# Side-chain replacements in a minibinder against an IS110-like transposase domain

The target was a transposase IS110-like N-terminal domain-containing protein from Cyanophyceae, and the sequence used may represent a single domain of it.

Target sequence: MKLPANQQKNQPVPVVKPSSTLEEINQNAAGIDLGSGEHWVCVPTDRADKNVRRFGCFTPDLIAMADWLKECRINTVAMEATGVYWIPVFQILETKGFEVKLVNAPER

Starting sequence of the 80-residue minibinder: QNEEYEVVSEKERRTRIKAMFKSFPEDVKKMNVSEIKQDIVILLEEYVSPEETAEQIKNMSREQLIDMARLTLRFIKKSW

Predicted structure:
């Protein structure tokens, strides 16, 4: 059985924050897999015993998601900007102070 | 068949979005489902085609549509 590189004890990155450009290496990032009825959120494995959680799609659920991300000490969230389901998430998370990074954002 | 959304010019779209900034939080309580869906389609046209938006929101309850419209309007306002 082969370990994936990112699960080795080596920190995936590098080594080196060779610089002090902290924004290049962000260990406080989470990913969201968006859906029509639920979103799946993944934080680094050292931030929660169950580091993957499901949340509903509307305001009370998104507030609970943001609160959990803060408990996990997350400051940056990545998600895809396809369809319409990302927009409420983006709005709530940005309002709560997260940096939200969009993948495949449509051009204006 | 869907009579619930119109495709409007970009000038009309921006005019309606400006009006939504002023009155949507109050007026949404009196809007029917078709009117709320139309607002969401208009708000999102630069990101998602009206047809795709309408399909993705078609089964939302009125309360879910109000929630989505409110959050979408706040999202658009920040980049307005």
């Amino acid at each position: 059985m082969k370990l994936p590189a990112n699960q080795q004890k080596n920190q995936p990155v590098p080594v080196v924050k060779p610089s002090s450009t902290l924004e290049e290496i962000n260990q406080n990032a989470a990913g969201i897999d968006l859906g029509s009825g639920e979103h799946w959120v993944c934080v680094p494995t050292d931030r929660a015993d169950k580091n993957v959680r499901r949340f509903g799609c509307f305001t009370p659920d998104l507030i609970a998601m943001a609160d959990w991300l803060k408990e996990c000490r997350i400051n940056t969230v990545a998600m895809e900007a396809t369809g319409v389901y990302w927009i409420p998430v983006f709005q709530i998370l940005e309002t709560k102070g997260f940096e939200v990074k969009l993948v495949n954002a449509p051009e204006r | 068949q869907n009579e619930e959304y119109e495709v409007v010019s970009e000038k009309e779209r921006r005019t309606r979005i400006k009006a939504m900034f002023k009155s949507f939080p109050e007026d949404v309580k009196k809007m029917n489902v078709s009117e709320i869906k139309q607002d969401i389609v208009i708000l999102l046209e630069e990101y998602v085609s009206p047809e795709e938006t309408a399909e993705q929101i078609k089964n939302m309850s009125r309360e879910q549509l109000i929630d989505m419209a409110r959050l979408t309007l706040r999202f658009i306002k920040k980049s307005w």

The site centered on a target loop, G83 to Y85, and the largely hydrophobic helical surface after it, formed by W86, I87, P88, F90, Q91, I92 and E94. Target residues F58, T59, P106 and E107 completed it. The binder met this surface with its third, fourth and fifth helices and their connecting loops. All structures and effects on binding were computed from models of the complex rather than measured.

## L71T

Replacing L71 in binder helix 5 with threonine was predicted to be strongly deleterious. The leucine had rested against target P88, Q91 and I92, whereas the variant could not be placed reliably on the target. A shorter, more polar side chain probably covered this patch poorly.

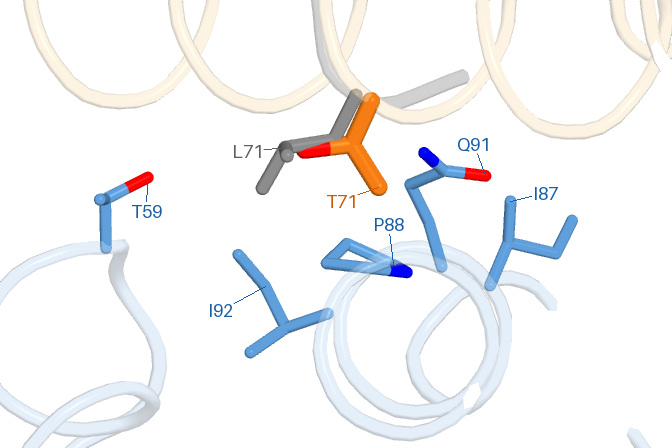
L71T overlaid on the parent pose near target T59, I87, P88, Q91 and I92, with the old side chain gray, the new one orange and target residues blue. Each close-up shows one of several predicted models, with close polar atoms joined by dashes; only those that persist from model to model count as bonds in the text.

## R74L

R74L, also in helix 5, was predicted to strengthen binding. Both side chains lay against target Q91, although binder L71 lost its contact with that residue, as did binder Q56 with the target's Y85 side-chain packing. Leucine may have supplied similar packing without a flexible, charged group. This variant became the parent sequence.

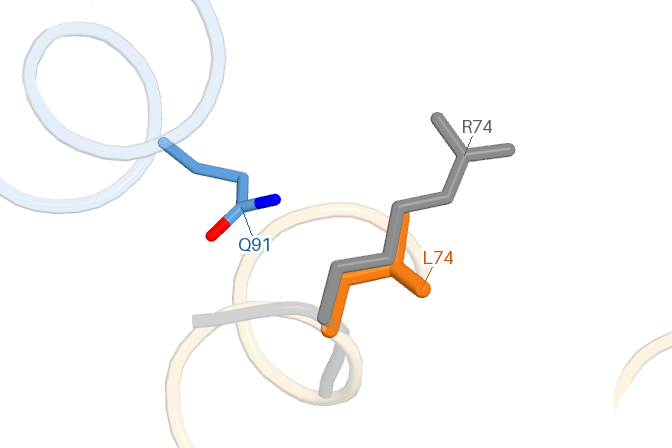
R74L beside target Q91.

## F75V

The helix 5 replacement F75V was computed to be highly unfavorable. Phenylalanine had contacted target W86, I87, F90 and Q91, with a hydrogen bond from its backbone to Q91. Valine kept only the packing against I87 and Q91, apparently being too short to reach the aromatic residues.

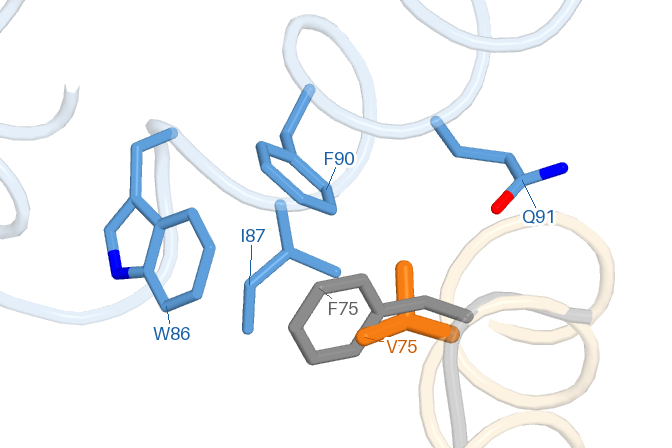
F75V with target W86, I87, F90 and Q91.

## T72S

T72S was predicted to be beneficial and was carried forward with R74L as the new parent sequence. In helix 5, threonine had packed against target I87, which serine only grazed, and binder M68 lost contact with target V84. These losses did not explain the gain, although a smaller residue may have eased crowding.

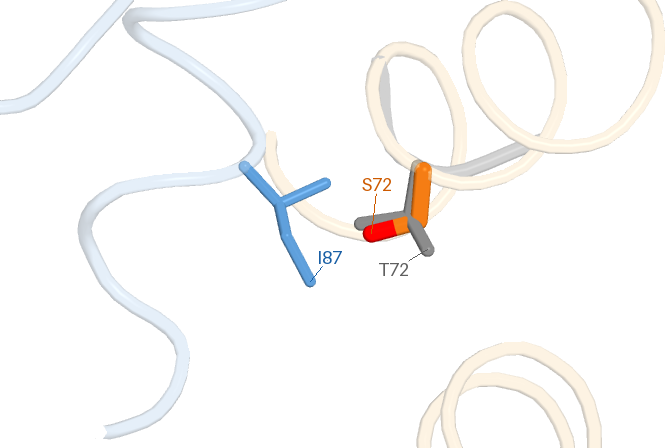
T72S next to target I87.

## Q56E

In helix 4, Q56E was predicted to be neutral and was not retained. Like glutamine, glutamate lay against target G83 and V84 and hydrogen-bonded to the V84 backbone. The bond from the binder backbone to target Y85 disappeared at no evident cost.

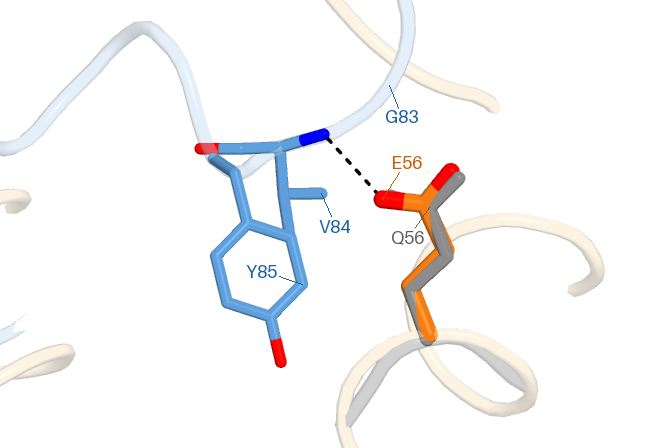
Q56E with target G83, V84 and Y85.

## T53M

Methionine in place of T53, in helix 4, was predicted to weaken binding. Either residue touched target V84, but in the variant binder M68 gained contact with V84 while binder L44 lost it. The longer side chain may have disturbed the packing around this valine.

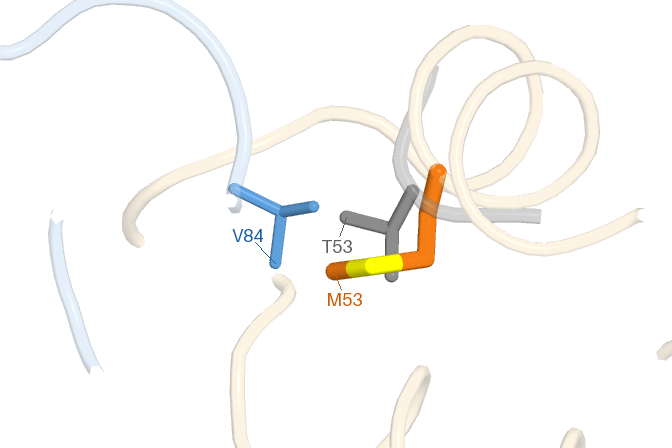
T53M beside target V84.

## Q64E

Q64E left predicted binding essentially unchanged, and the parent sequence was kept. This helix 5 position leaned on target F58 with either side chain, suggesting that the contact depended more on shape than on charge.

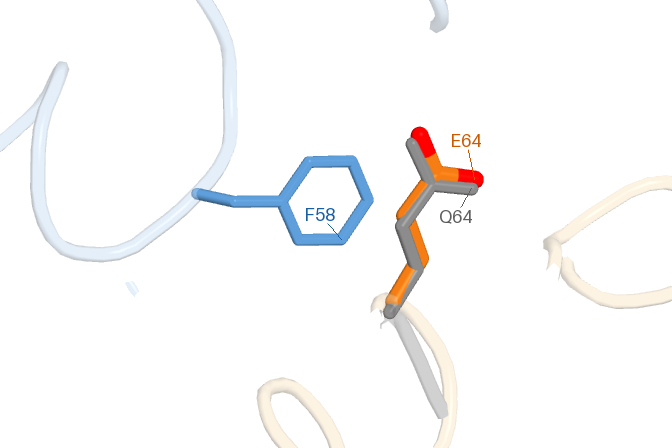
Q64E next to target F58.

## E46D

The loop replacement E46D was computed to be neutral and was not adopted. Glutamate had only brushed target E107, and the shorter aspartate made no persistent contact, so there was little interaction to lose.

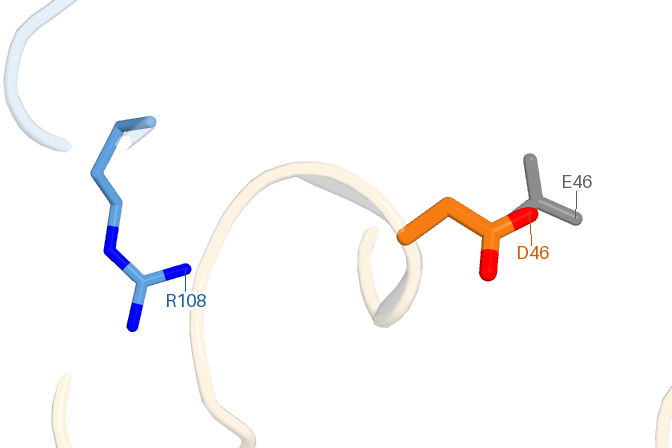
E46D with target R108.

## D67E

Lengthening D67 in helix 5 to glutamate was predicted to weaken binding greatly. Aspartate had packed against target F58 and T59 and hydrogen-bonded to both the backbone and side chain of T59. Glutamate preserved only the side-chain bond. Since the charge was unchanged, the extra methylene probably spoiled a close geometric fit.

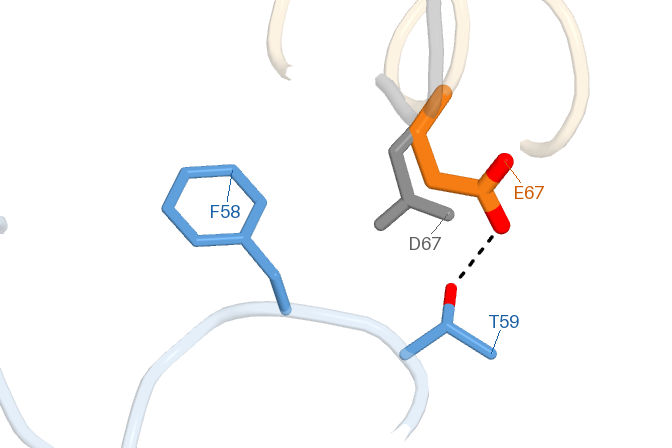
D67E with target F58 and T59.

## K30N

K30N, in helix 2, had no appreciable predicted effect and was not carried forward. Neither lysine nor asparagine engaged the target consistently from this position.

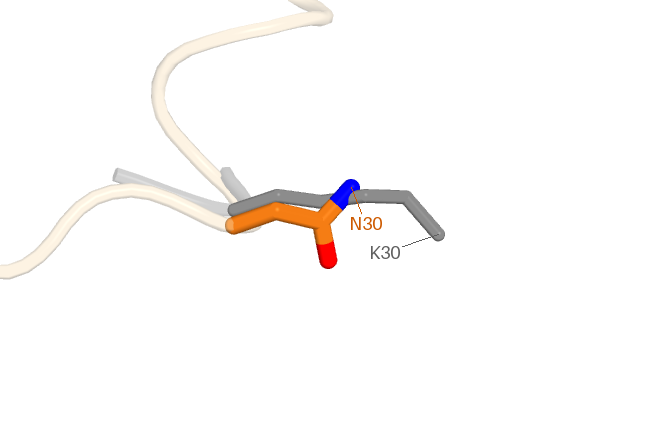
K30N, with no target residue near enough to be shown.

## L71F

The L71F variant was computed to be strongly unfavorable. Leucine in the parent sequence contacted target P88 and I92, and phenylalanine added I87 and Q91. Elsewhere, however, binder Y47 lost contact with target W86, and the hydrogen bonds from binder D67 to the target T59 backbone and from binder R70 to T59 were broken. The bulky ring probably gained its contacts by displacing other parts of the interface.

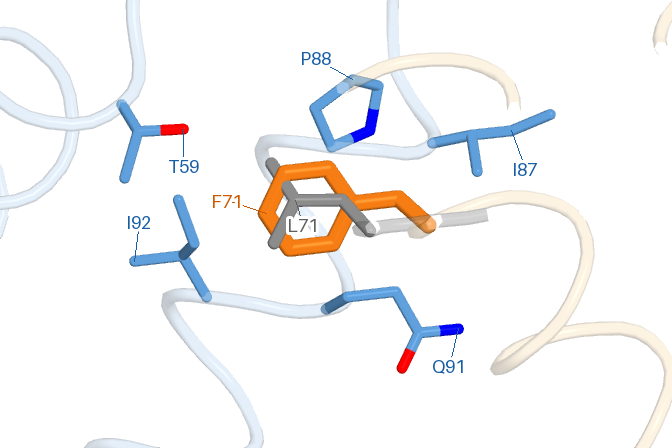
L71F among target T59, I87, P88, Q91 and I92.

## F75Y

F75Y was predicted to be deleterious, though less so than F75V. Tyrosine maintained the contacts with target W86, I87 and F90 and the backbone hydrogen bond to Q91, while packing against Q91 passed to binder L71. The ring thus did much the same work, but its hydroxyl may have been poorly suited to the nonpolar surroundings.

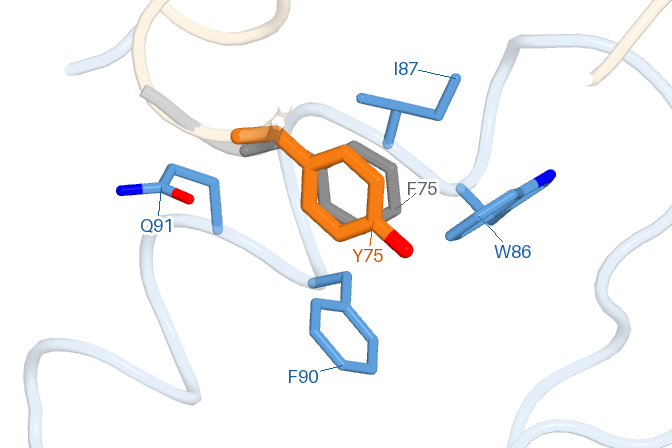
F75Y with target W86, I87, F90 and Q91.

## Q56W

A large loss of binding was predicted for Q56W. Tryptophan contacted target S36, V84, Y85 and P88 and hydrogen-bonded to the S36 backbone, but the former bonds to V84 and Y85 were gone. Binder T53 and M60 also parted from target V84 and Y85, respectively. Given that glutamate had been tolerated, the indole was probably too large to preserve the fit against this loop.

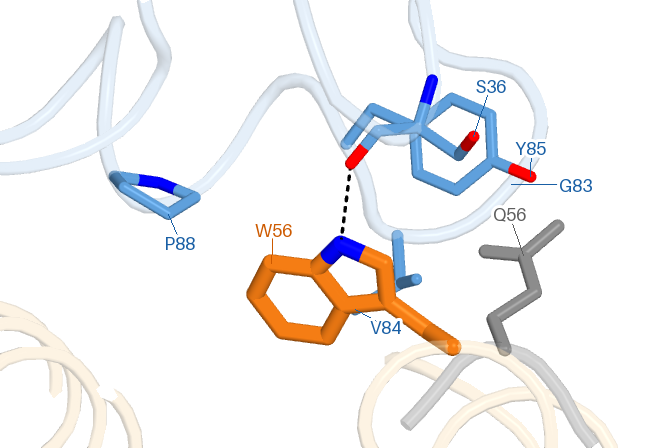
Q56W among target S36, G83, V84, Y85 and P88.

## F75I

Isoleucine at binder position 75 was predicted to be severely deleterious. Like valine, it touched target I87 and Q91 but gave up W86, F90 and the hydrogen bond to Q91. New contacts made by binder Q56, M68 and L71 did not compensate, suggesting that hydrophobicity could not substitute for the reach and flat shape of the ring.

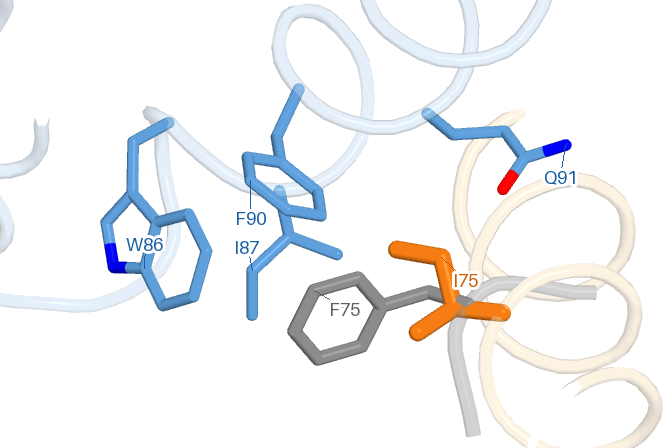
F75I with target W86, I87, F90 and Q91.

## E45Q

Removing a charge from helix 3 with E45Q was computed to be neutral, and the parent sequence stood. Neither residue formed a lasting target contact. Binder F75 ceased to pack against target Q91, with no apparent penalty.

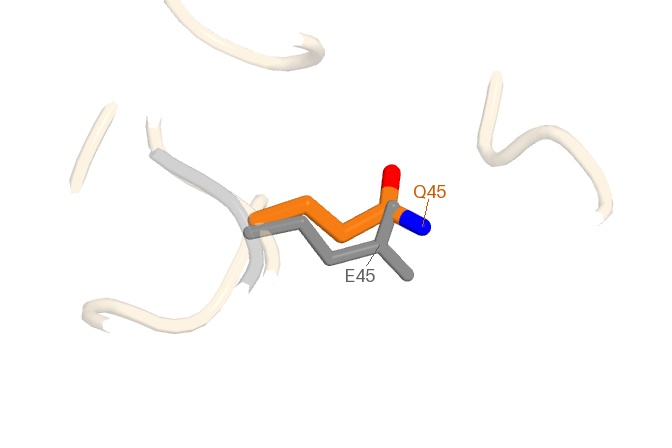
E45Q, with no target residue close enough to be drawn.

## M68Y

M68Y, in helix 5, was predicted neither to strengthen nor to weaken binding and was set aside. Tyrosine retained methionine's contact with target P88 and added packing against V84 and a hydrogen bond to its backbone. The cost of accommodating a larger, polar group may have offset these additions.

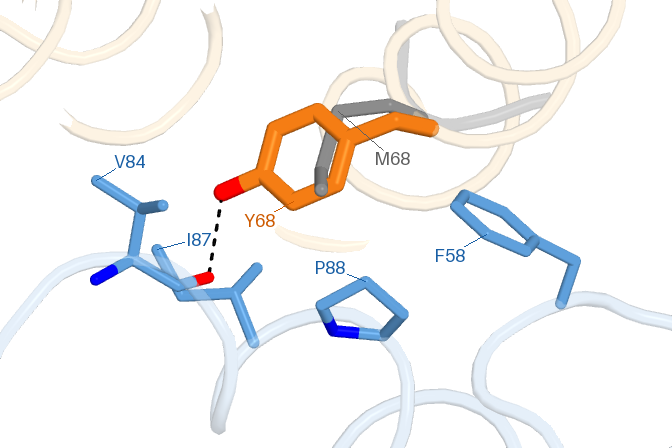
M68Y among target F58, V84, I87 and P88.

## T53N

The T53N variant was predicted to be neutral and was not kept. Asparagine contacted target V84 as threonine had. Together with T53M, this suggested that a compact side chain suited the position better than a long hydrophobic one.

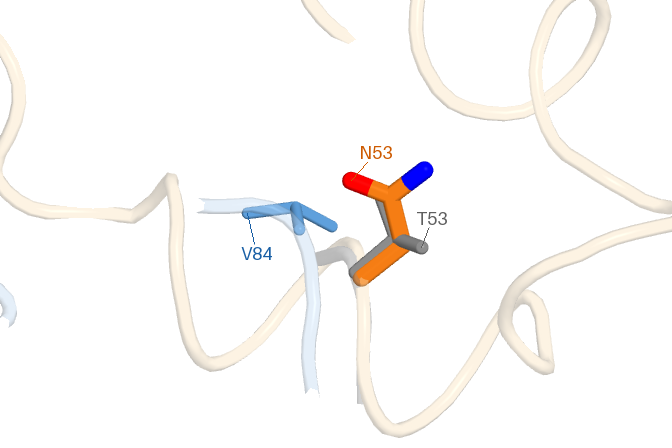
T53N beside target V84.

## K78R

Exchanging K78 in helix 5 for arginine made little computed difference, so lysine remained. Both formed a salt bridge with target E94, and arginine also packed against it. Either positive group appeared sufficient for this pairing.

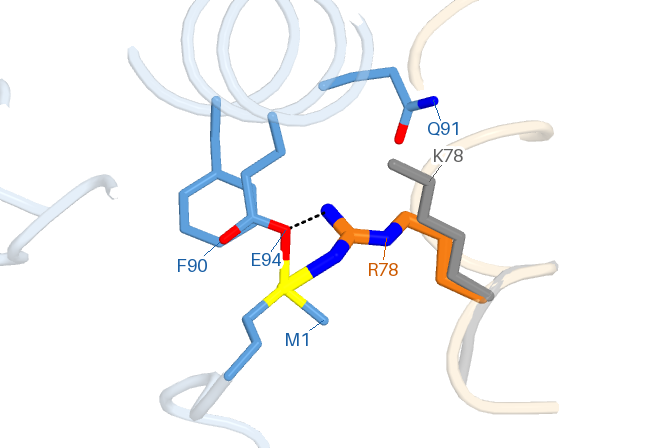
K78R, with the parent overlaid on the variant pose, near target M1, F90, Q91 and E94.

## The resulting design and the preferences of the site

The best design was R74L/T72S, which was computed to be far more favorable than the starting design and had a confidently predicted interface.

Final sequence: QNEEYEVVSEKERRTRIKAMFKSFPEDVKKMNVSEIKQDIVILLEEYVSPEETAEQIKNMSREQLIDMARLSLLFIKKSW

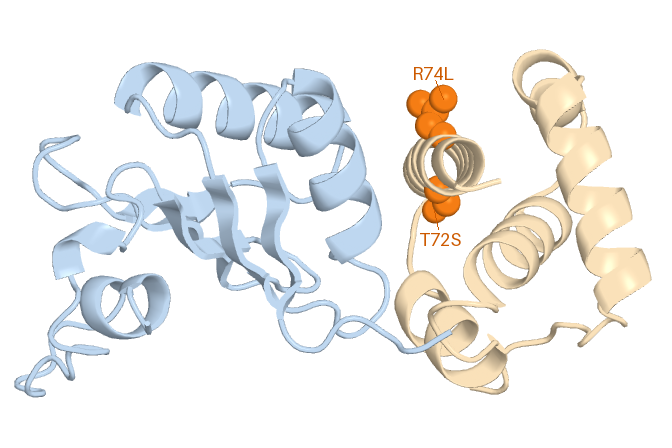
The whole final complex, with the target pale blue, the binder pale orange and the R74L/T72S side chains as orange spheres.

The predictions favored an interface carried largely by binder helix 5. Position 75 was best served by phenylalanine spanning target W86, I87 and F90, position 71 by a medium-sized leucine against P88 and I92, and position 67 by a short aspartate bonded to T59. Leucine was preferred over arginine at 74, beside target Q91, and serine over threonine at 72, beside I87. Either lysine or arginine at 78 could pair with target E94.

Against the target loop around V84, the models favored glutamine or glutamate at binder position 56, each able to bond to the loop backbone, and a compact threonine or asparagine at 53. Binder positions 30, 45, 46, 64 and 68 were indifferent to the replacements tried.

The predictions argued against branched aliphatic residues or a ring hydroxyl at 75, a small polar or bulky aromatic residue at 71, a longer acid at 67, and large side chains at 53 and 56. Overall, they favored side chains that fitted the available space and preserved the surrounding hydrogen bonds over those that simply touched more of the target.